Designing a minibinder for a YwqK family antitoxin

The site on this YwqK family antitoxin, from unclassified Nitrosomonadales, poses a mixed chemical problem. Its strands display aromatic and aliphatic side chains among many lysines and glutamates, so a binder has to cover greasy patches while accommodating the charges beside them.

Target sequence: MSKQSLFFLLLLHSYLVNAENSNPDFHKETFENGNPKYEISYKNELKHGKEIFWYESGNKKMESHFINGKENGSWKQWYENGQLKLEVLYKNGKENGSWKQWYENGQMKSEVNFINGIKEGIEIVWNKNGTVRSKDEYINGKVIK

Starting binder, 63 residues: MSDEEERDRDERLTVDEQMEEFRAFMKLFREIQKEPAQGEISRKEAAAMFYDYLDQMDKIFDE

The binder meets these strands with its second and third helices. All structures and outcomes here are computed predictions, with nothing measured. Each variant is compared with the reference, meaning the best design so far.

1. The substitution is Q to M at position 33, in helix 2, where the glutamine rests against target K47. The score is essentially unchanged, so the starting design remains the reference. Methionine only grazes target Y42 and K47, which suggests that it finds little to bury itself against.

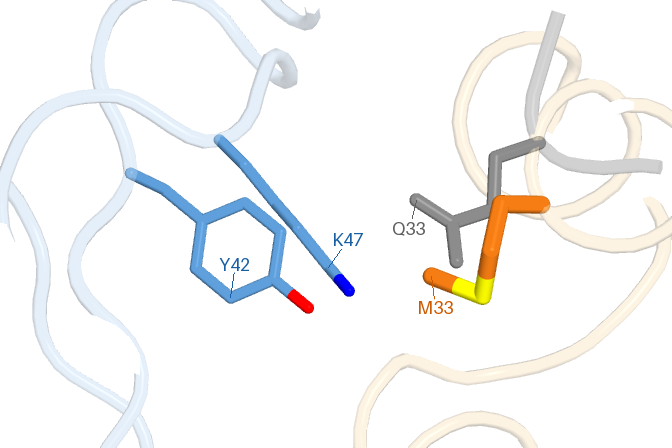
Q to M at position 33, with the old side chain gray, the new one orange, and target Y42 and K47 blue. Only one of the repeated predictions is pictured each time, with dashes for its possible hydrogen bonds; only those that persist from model to model count as bonds in the text.

2. This variant combines Q to L at position 18, Y to W at 51 and L to A at 54. Binder Q18 hydrogen-bonds to target K109. In helix 3, Y51 contacts target F31, K37, F53, K61 and the W54 backbone, while L54 covers target F53, K61, M62 and W75. The variant is inferior by the score and is dropped. Positions 18 and 51 lose their hydrogen bonds and alanine hardly reaches the target; any of these losses could contribute.

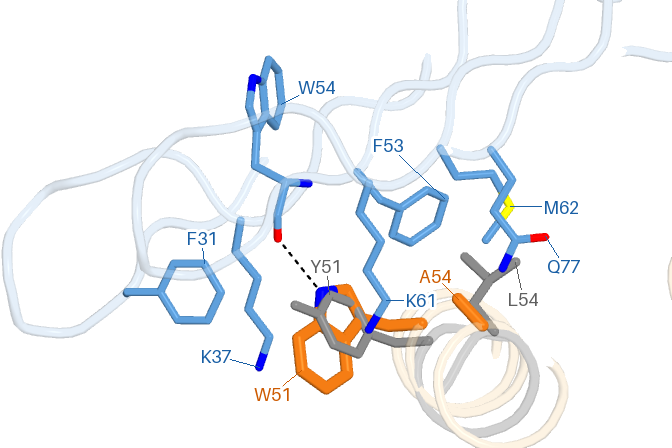
Y to W at position 51 and L to A at 54, with target F31, K37, F53 and K61.

3. Three substitutions fall in helix 3: A to F at position 47, Y to L at 51 and M to D at 57. The alanine touches target Y38, the tyrosine lies over target F31 and F53, and the methionine skims target Q77. By the score, the result is inferior. The binder shifts, bringing both F47 and L51 onto target F53 and M62, while D57 has no lasting partner. The bulk at 47 may be forcing this rearrangement.

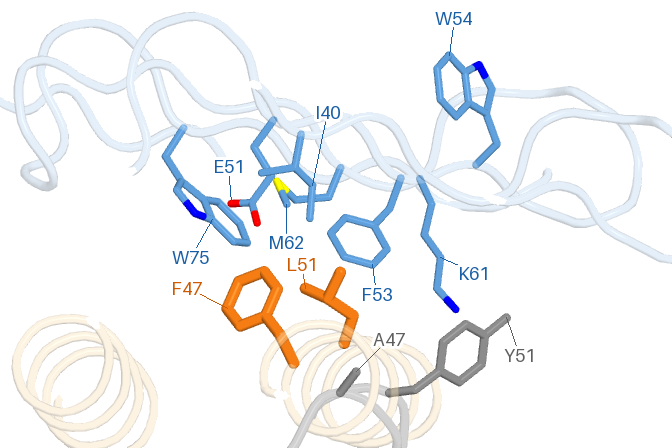
Y to L at position 51 and A to F at 47, with target F53, M62 and W75.

4. Next come R to P at position 43, L to A at 54 and F to L at 61. Binder R43 forms salt bridges with target D25 and E45, L54 covers the patch around target F53, and F61 leans on target K85. This set also scores as inferior. The binder moves, the arginine's salt bridges disappear, and alanine retains only target F53 and M62. Lost packing and proline's poor fit to helices are both plausible causes.

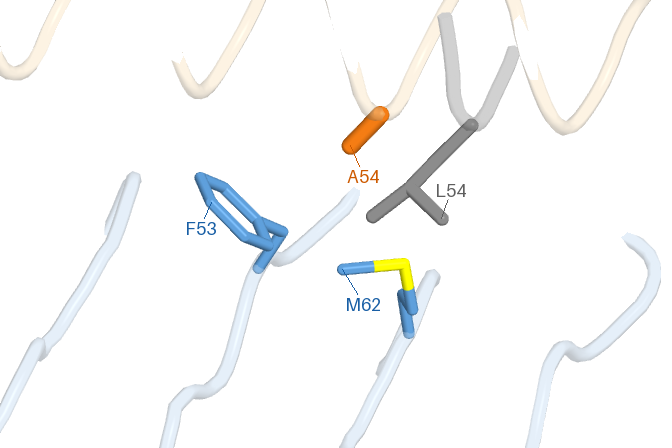
L to A at position 54 near target F53 and M62, with the old binder overlaid on the new pose.

5. The substitutions are M to I at position 19, F to R at 22 and F to D at 50. Binder M19 touches target W99, F114 and K119; F22 sits among target W75, L86 and W99; and F50 covers target F53, M62 and W75. The variant scores level with the reference and is not kept. Arginine preserves the packing at 22 and hydrogen-bonds to target Q77 and Y90, while aspartate pairs with target K47 but approaches the like-charged E51. Gains and losses may cancel.

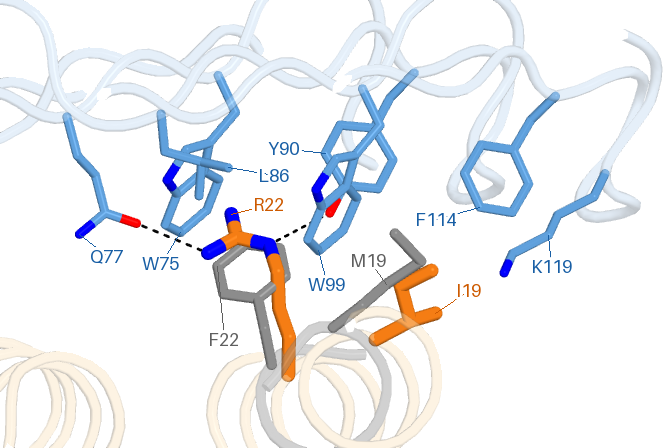
F to R at position 22 and M to I at 19, with target W75, Y90, W99 and F114.

6. F to L at position 50, alone, replaces the ring lying on target F53, M62 and W75. The score hardly moves. Leucine keeps only target F53, and binder F29 now reaches target W75, so the ring at 50 appears dispensable.

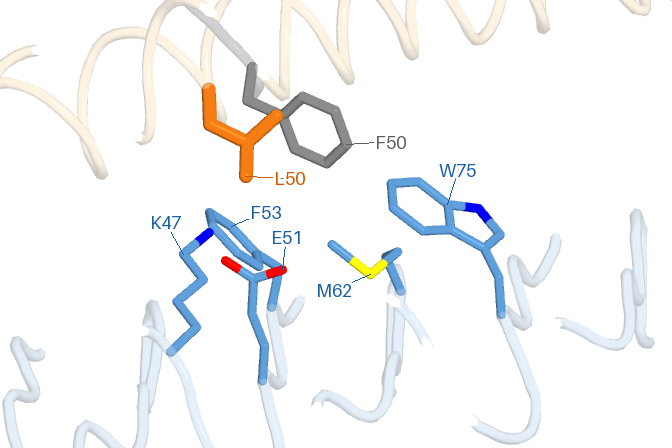
F to L at position 50, with target F53, M62 and W75.

7. P to Y at position 36 replaces a helix 2 residue with no stable target contact. This variant is far superior by the score and becomes the reference. Tyrosine lies against target Y42 and E45 and hydrogen-bonds to E45. The substitution earns the credit alone, probably because it extends the interface, although removing proline may also help the helix.

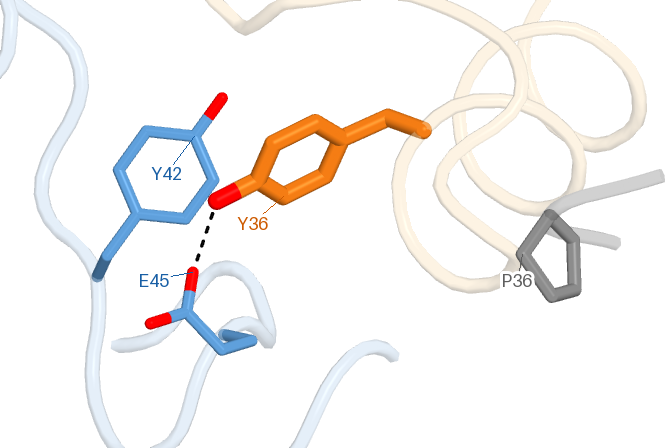
P to Y at position 36 near target Y42 and E45, with the old binder overlaid on the new pose.

8. This variant carries V to D at position 15, L to F at 54 and F to L at 61. The valine contacts target K109, S110 and V125, the leucine target F53, K61 and M62, and the phenylalanine target K85, L86 and Q101. The score rates it inferior. Aspartate trades the valine's packing for a salt bridge to target R133, F54 adds target W75 and Q77, and L61 loses touch. The packing lost at 15 and 61 likely outweighs the additions.

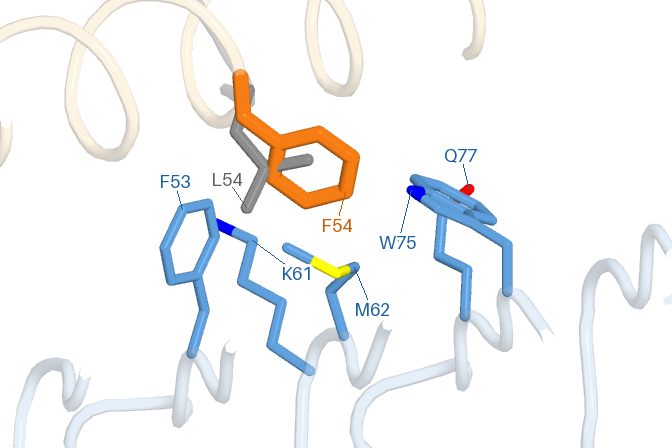
L to F at position 54, with target F53, K61, M62, W75 and Q77.

9. Helix 3 receives A to G at position 47, F to D at 50 and Y to L at 51. In the reference, A47 touches target Y38, F50 meets target K47 and F53, and Y51 contacts target F31, K37, F53 and the W54 backbone. The combination is superior by the score, and all three substitutions carry forward. Glycine makes only faint contact, aspartate forms a salt bridge with target K47, and leucine holds target K37 and F53. Smaller side chains may let the helix settle more comfortably, but none can be credited individually: D50 has already appeared in a level variant and L51 in an inferior one.

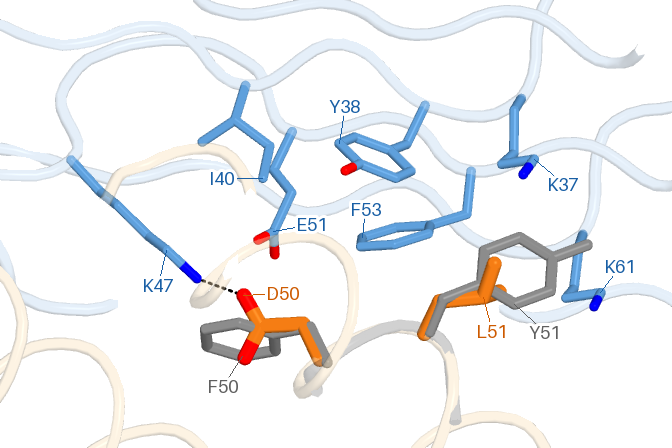
Y to L at position 51 and F to D at 50, with target K37, K47, E51 and F53.

10. Here the substitutions are F to K at position 22, I to V at 32 and F to L at 61. Binder F22 contacts target W75, L86, V88 and W99, I32 has no consistent partner, and F61 contacts target K85, L86 and Q101. The score is comparable, and the reference stands. Lysine keeps most of the ring's contacts, presumably through its methylene chain, and hydrogen-bonds to target Y90. Valine stays off the interface, and leucine retains target K85.

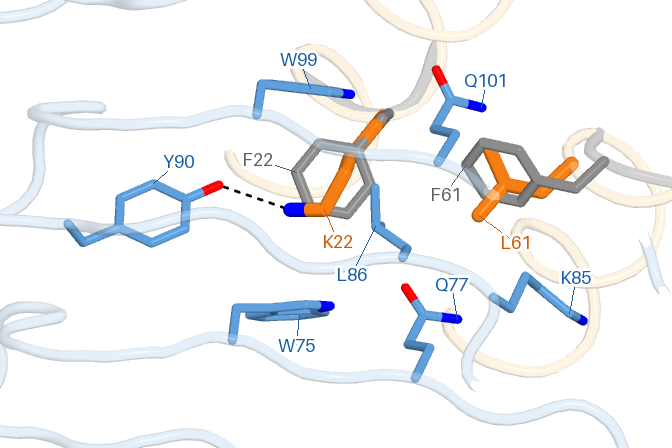
F to K at position 22 and F to L at 61, with target W75, K85, Y90 and W99.

11. M to H at position 57 alters a residue that now rests on target W75. The variant proves inferior by the score. Histidine gives up that contact and merely brushes target Q77, suggesting that a flexible, nonpolar chain suits the tryptophan better than a polar ring does.

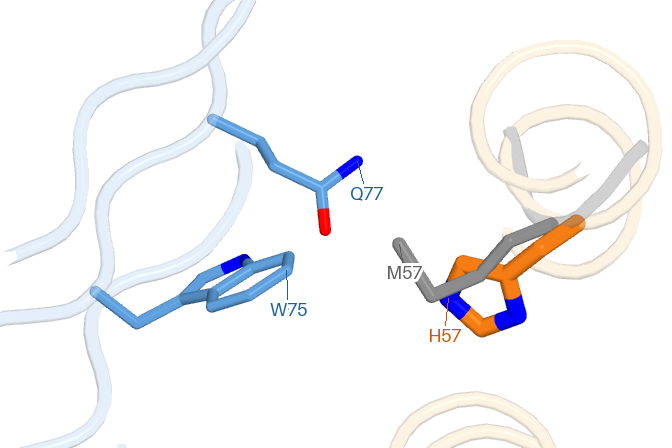
M to H at position 57, with target W75 and Q77.

12. This variant joins Q to T at position 18, F to V at 22 and R to P at 43. The glutamine hydrogen-bonds to target Q101 and K109, the phenylalanine spans target W75 and W99, and the arginine pairs with target D25 and E45. By the score it is inferior. Threonine and valine each touch only target W99, and proline only target H27. Lost polar bonds, thinner packing and backbone strain could all play a part.

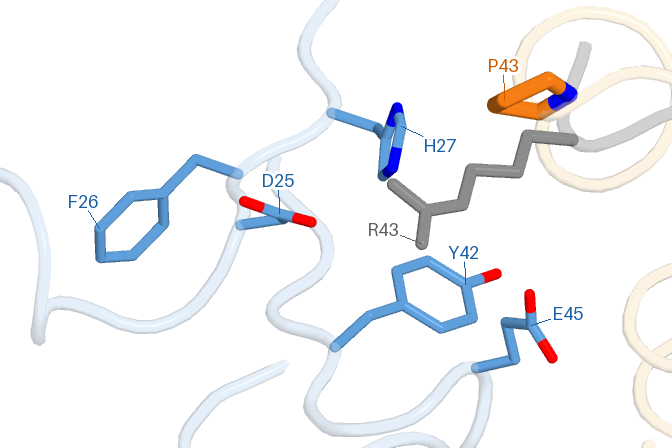
R to P at position 43, with target D25, H27, Y42 and E45.

13. The substitutions are R to Y at position 43, L to F at 54 and D to E at 55. Binder R43 bridges target D25 and E45, L54 covers target F53, K61 and M62, and D55 pairs with target K61. The result is a near tie and is not adopted. Tyrosine rests on target P24 and H27, phenylalanine adds target W75 and Q77, and glutamate keeps the K61 pairing. The arginine's salt bridges therefore seem replaceable, at least in this company.

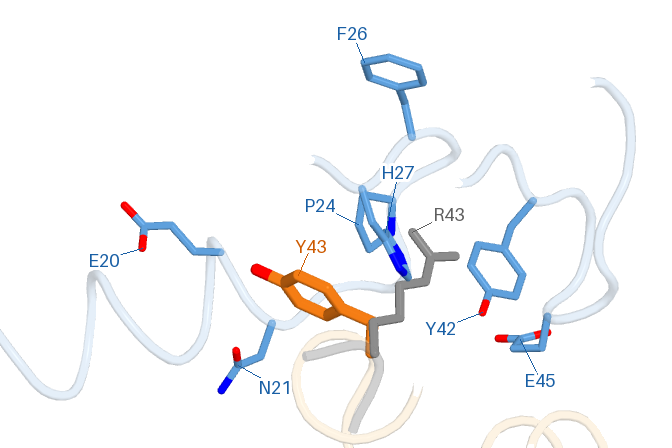
R to Y at position 43, with target P24, H27, Y42 and E45.

14. D to Y at position 16 comes with G to F at 47 and D to S at 55. The aspartates pair with target K119 and K61 respectively, and the glycine lies just within reach of target Y38, I40 and F53. This variant is far inferior by the score. Both salt bridges vanish, and phenylalanine presses on those three residues while binder D50 loses target F53 and L51 loses target K37. The ring may wedge the helix away, though its effect cannot be separated from the lost charges.

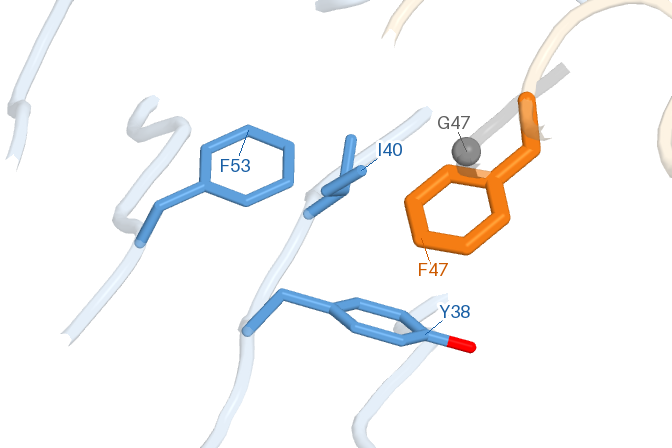
G to F at position 47, with target Y38, I40 and F53.

15. A to Y at position 37 enlarges a residue that scarcely reaches target E45. The score shows no real difference, so alanine stays. Tyrosine lies against target loop residues E45 and L46, and the contacts do not explain why this brings no benefit.

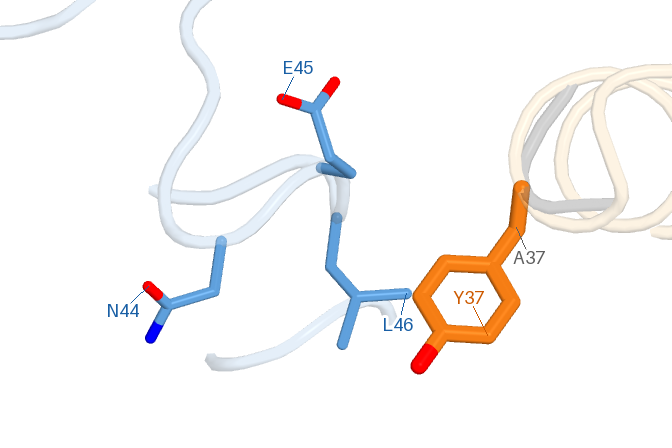
A to Y at position 37, with target N44, E45 and L46.

16. Charge is conserved in R to K at position 30, D to E at 50 and D to E at 58. Binder R30 bonds to target E71 and the G93 backbone, D50 to target K47, and D58 to target Q77 and K85. The variant scores on a par with the reference, which is retained. Lysine makes only glancing contact, E50 keeps its salt bridge, and E58 turns toward target Y55 and K61, perhaps offsetting the losses.

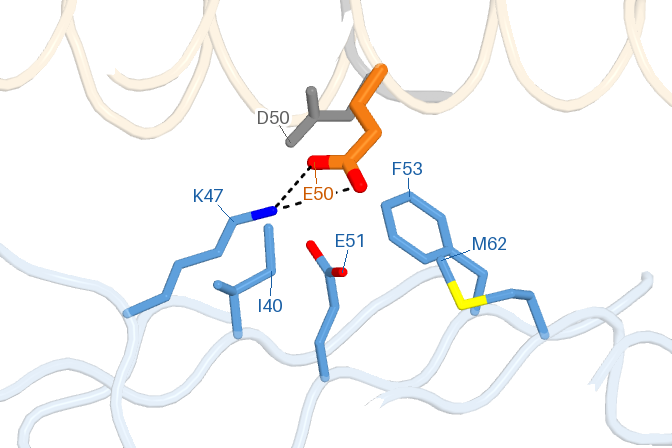
D to E at position 50, with target K47, E51 and F53.

The best design overall is variant 9, carrying P to Y at position 36, A to G at 47, F to D at 50 and Y to L at 51. It is far superior to the start by the score, and its interface is predicted with confidence.

Final sequence: MSDEEERDRDERLTVDEQMEEFRAFMKLFREIQKEYAQGEISRKEAGAMDLDYLDQMDKIFDE

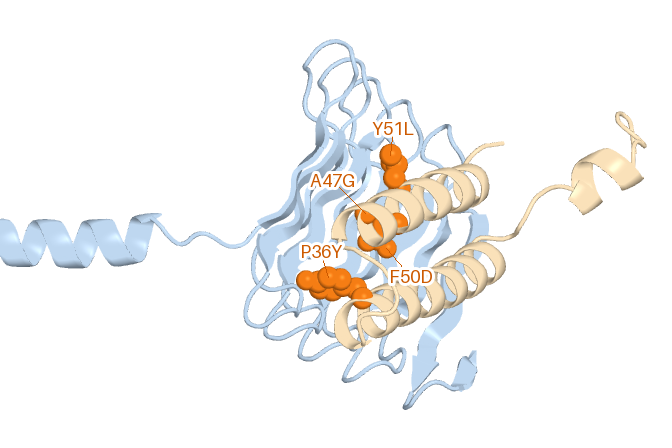
The final complex, with the target pale blue, the binder pale orange and side chains that differ from the start as orange spheres.

The predictions favor a binder that covers target F53, M62, W75, L86 and W99 with substantial side chains at positions 19, 22, 26, 29, 51, 54, 57 and 61. The clearest individual preferences are tyrosine over proline at 36, against target Y42 and E45, and methionine over histidine at 57. In combined substitutions, position 22 accepts long basic chains and 54 accepts phenylalanine.

Around this core, the favored model places binder acids at 16, 50, 55 and 58 beside target lysines, arginines at 23, 30 and 43 beside target acids, and hydrogen-bonding glutamines at 18 and 33, with a small residue at 47. The predictions disfavor phenylalanine at 47, proline at 43, alanine at 54 and removal of the acids at 16 and 55, although each of these warnings rests on variants with several substitutions.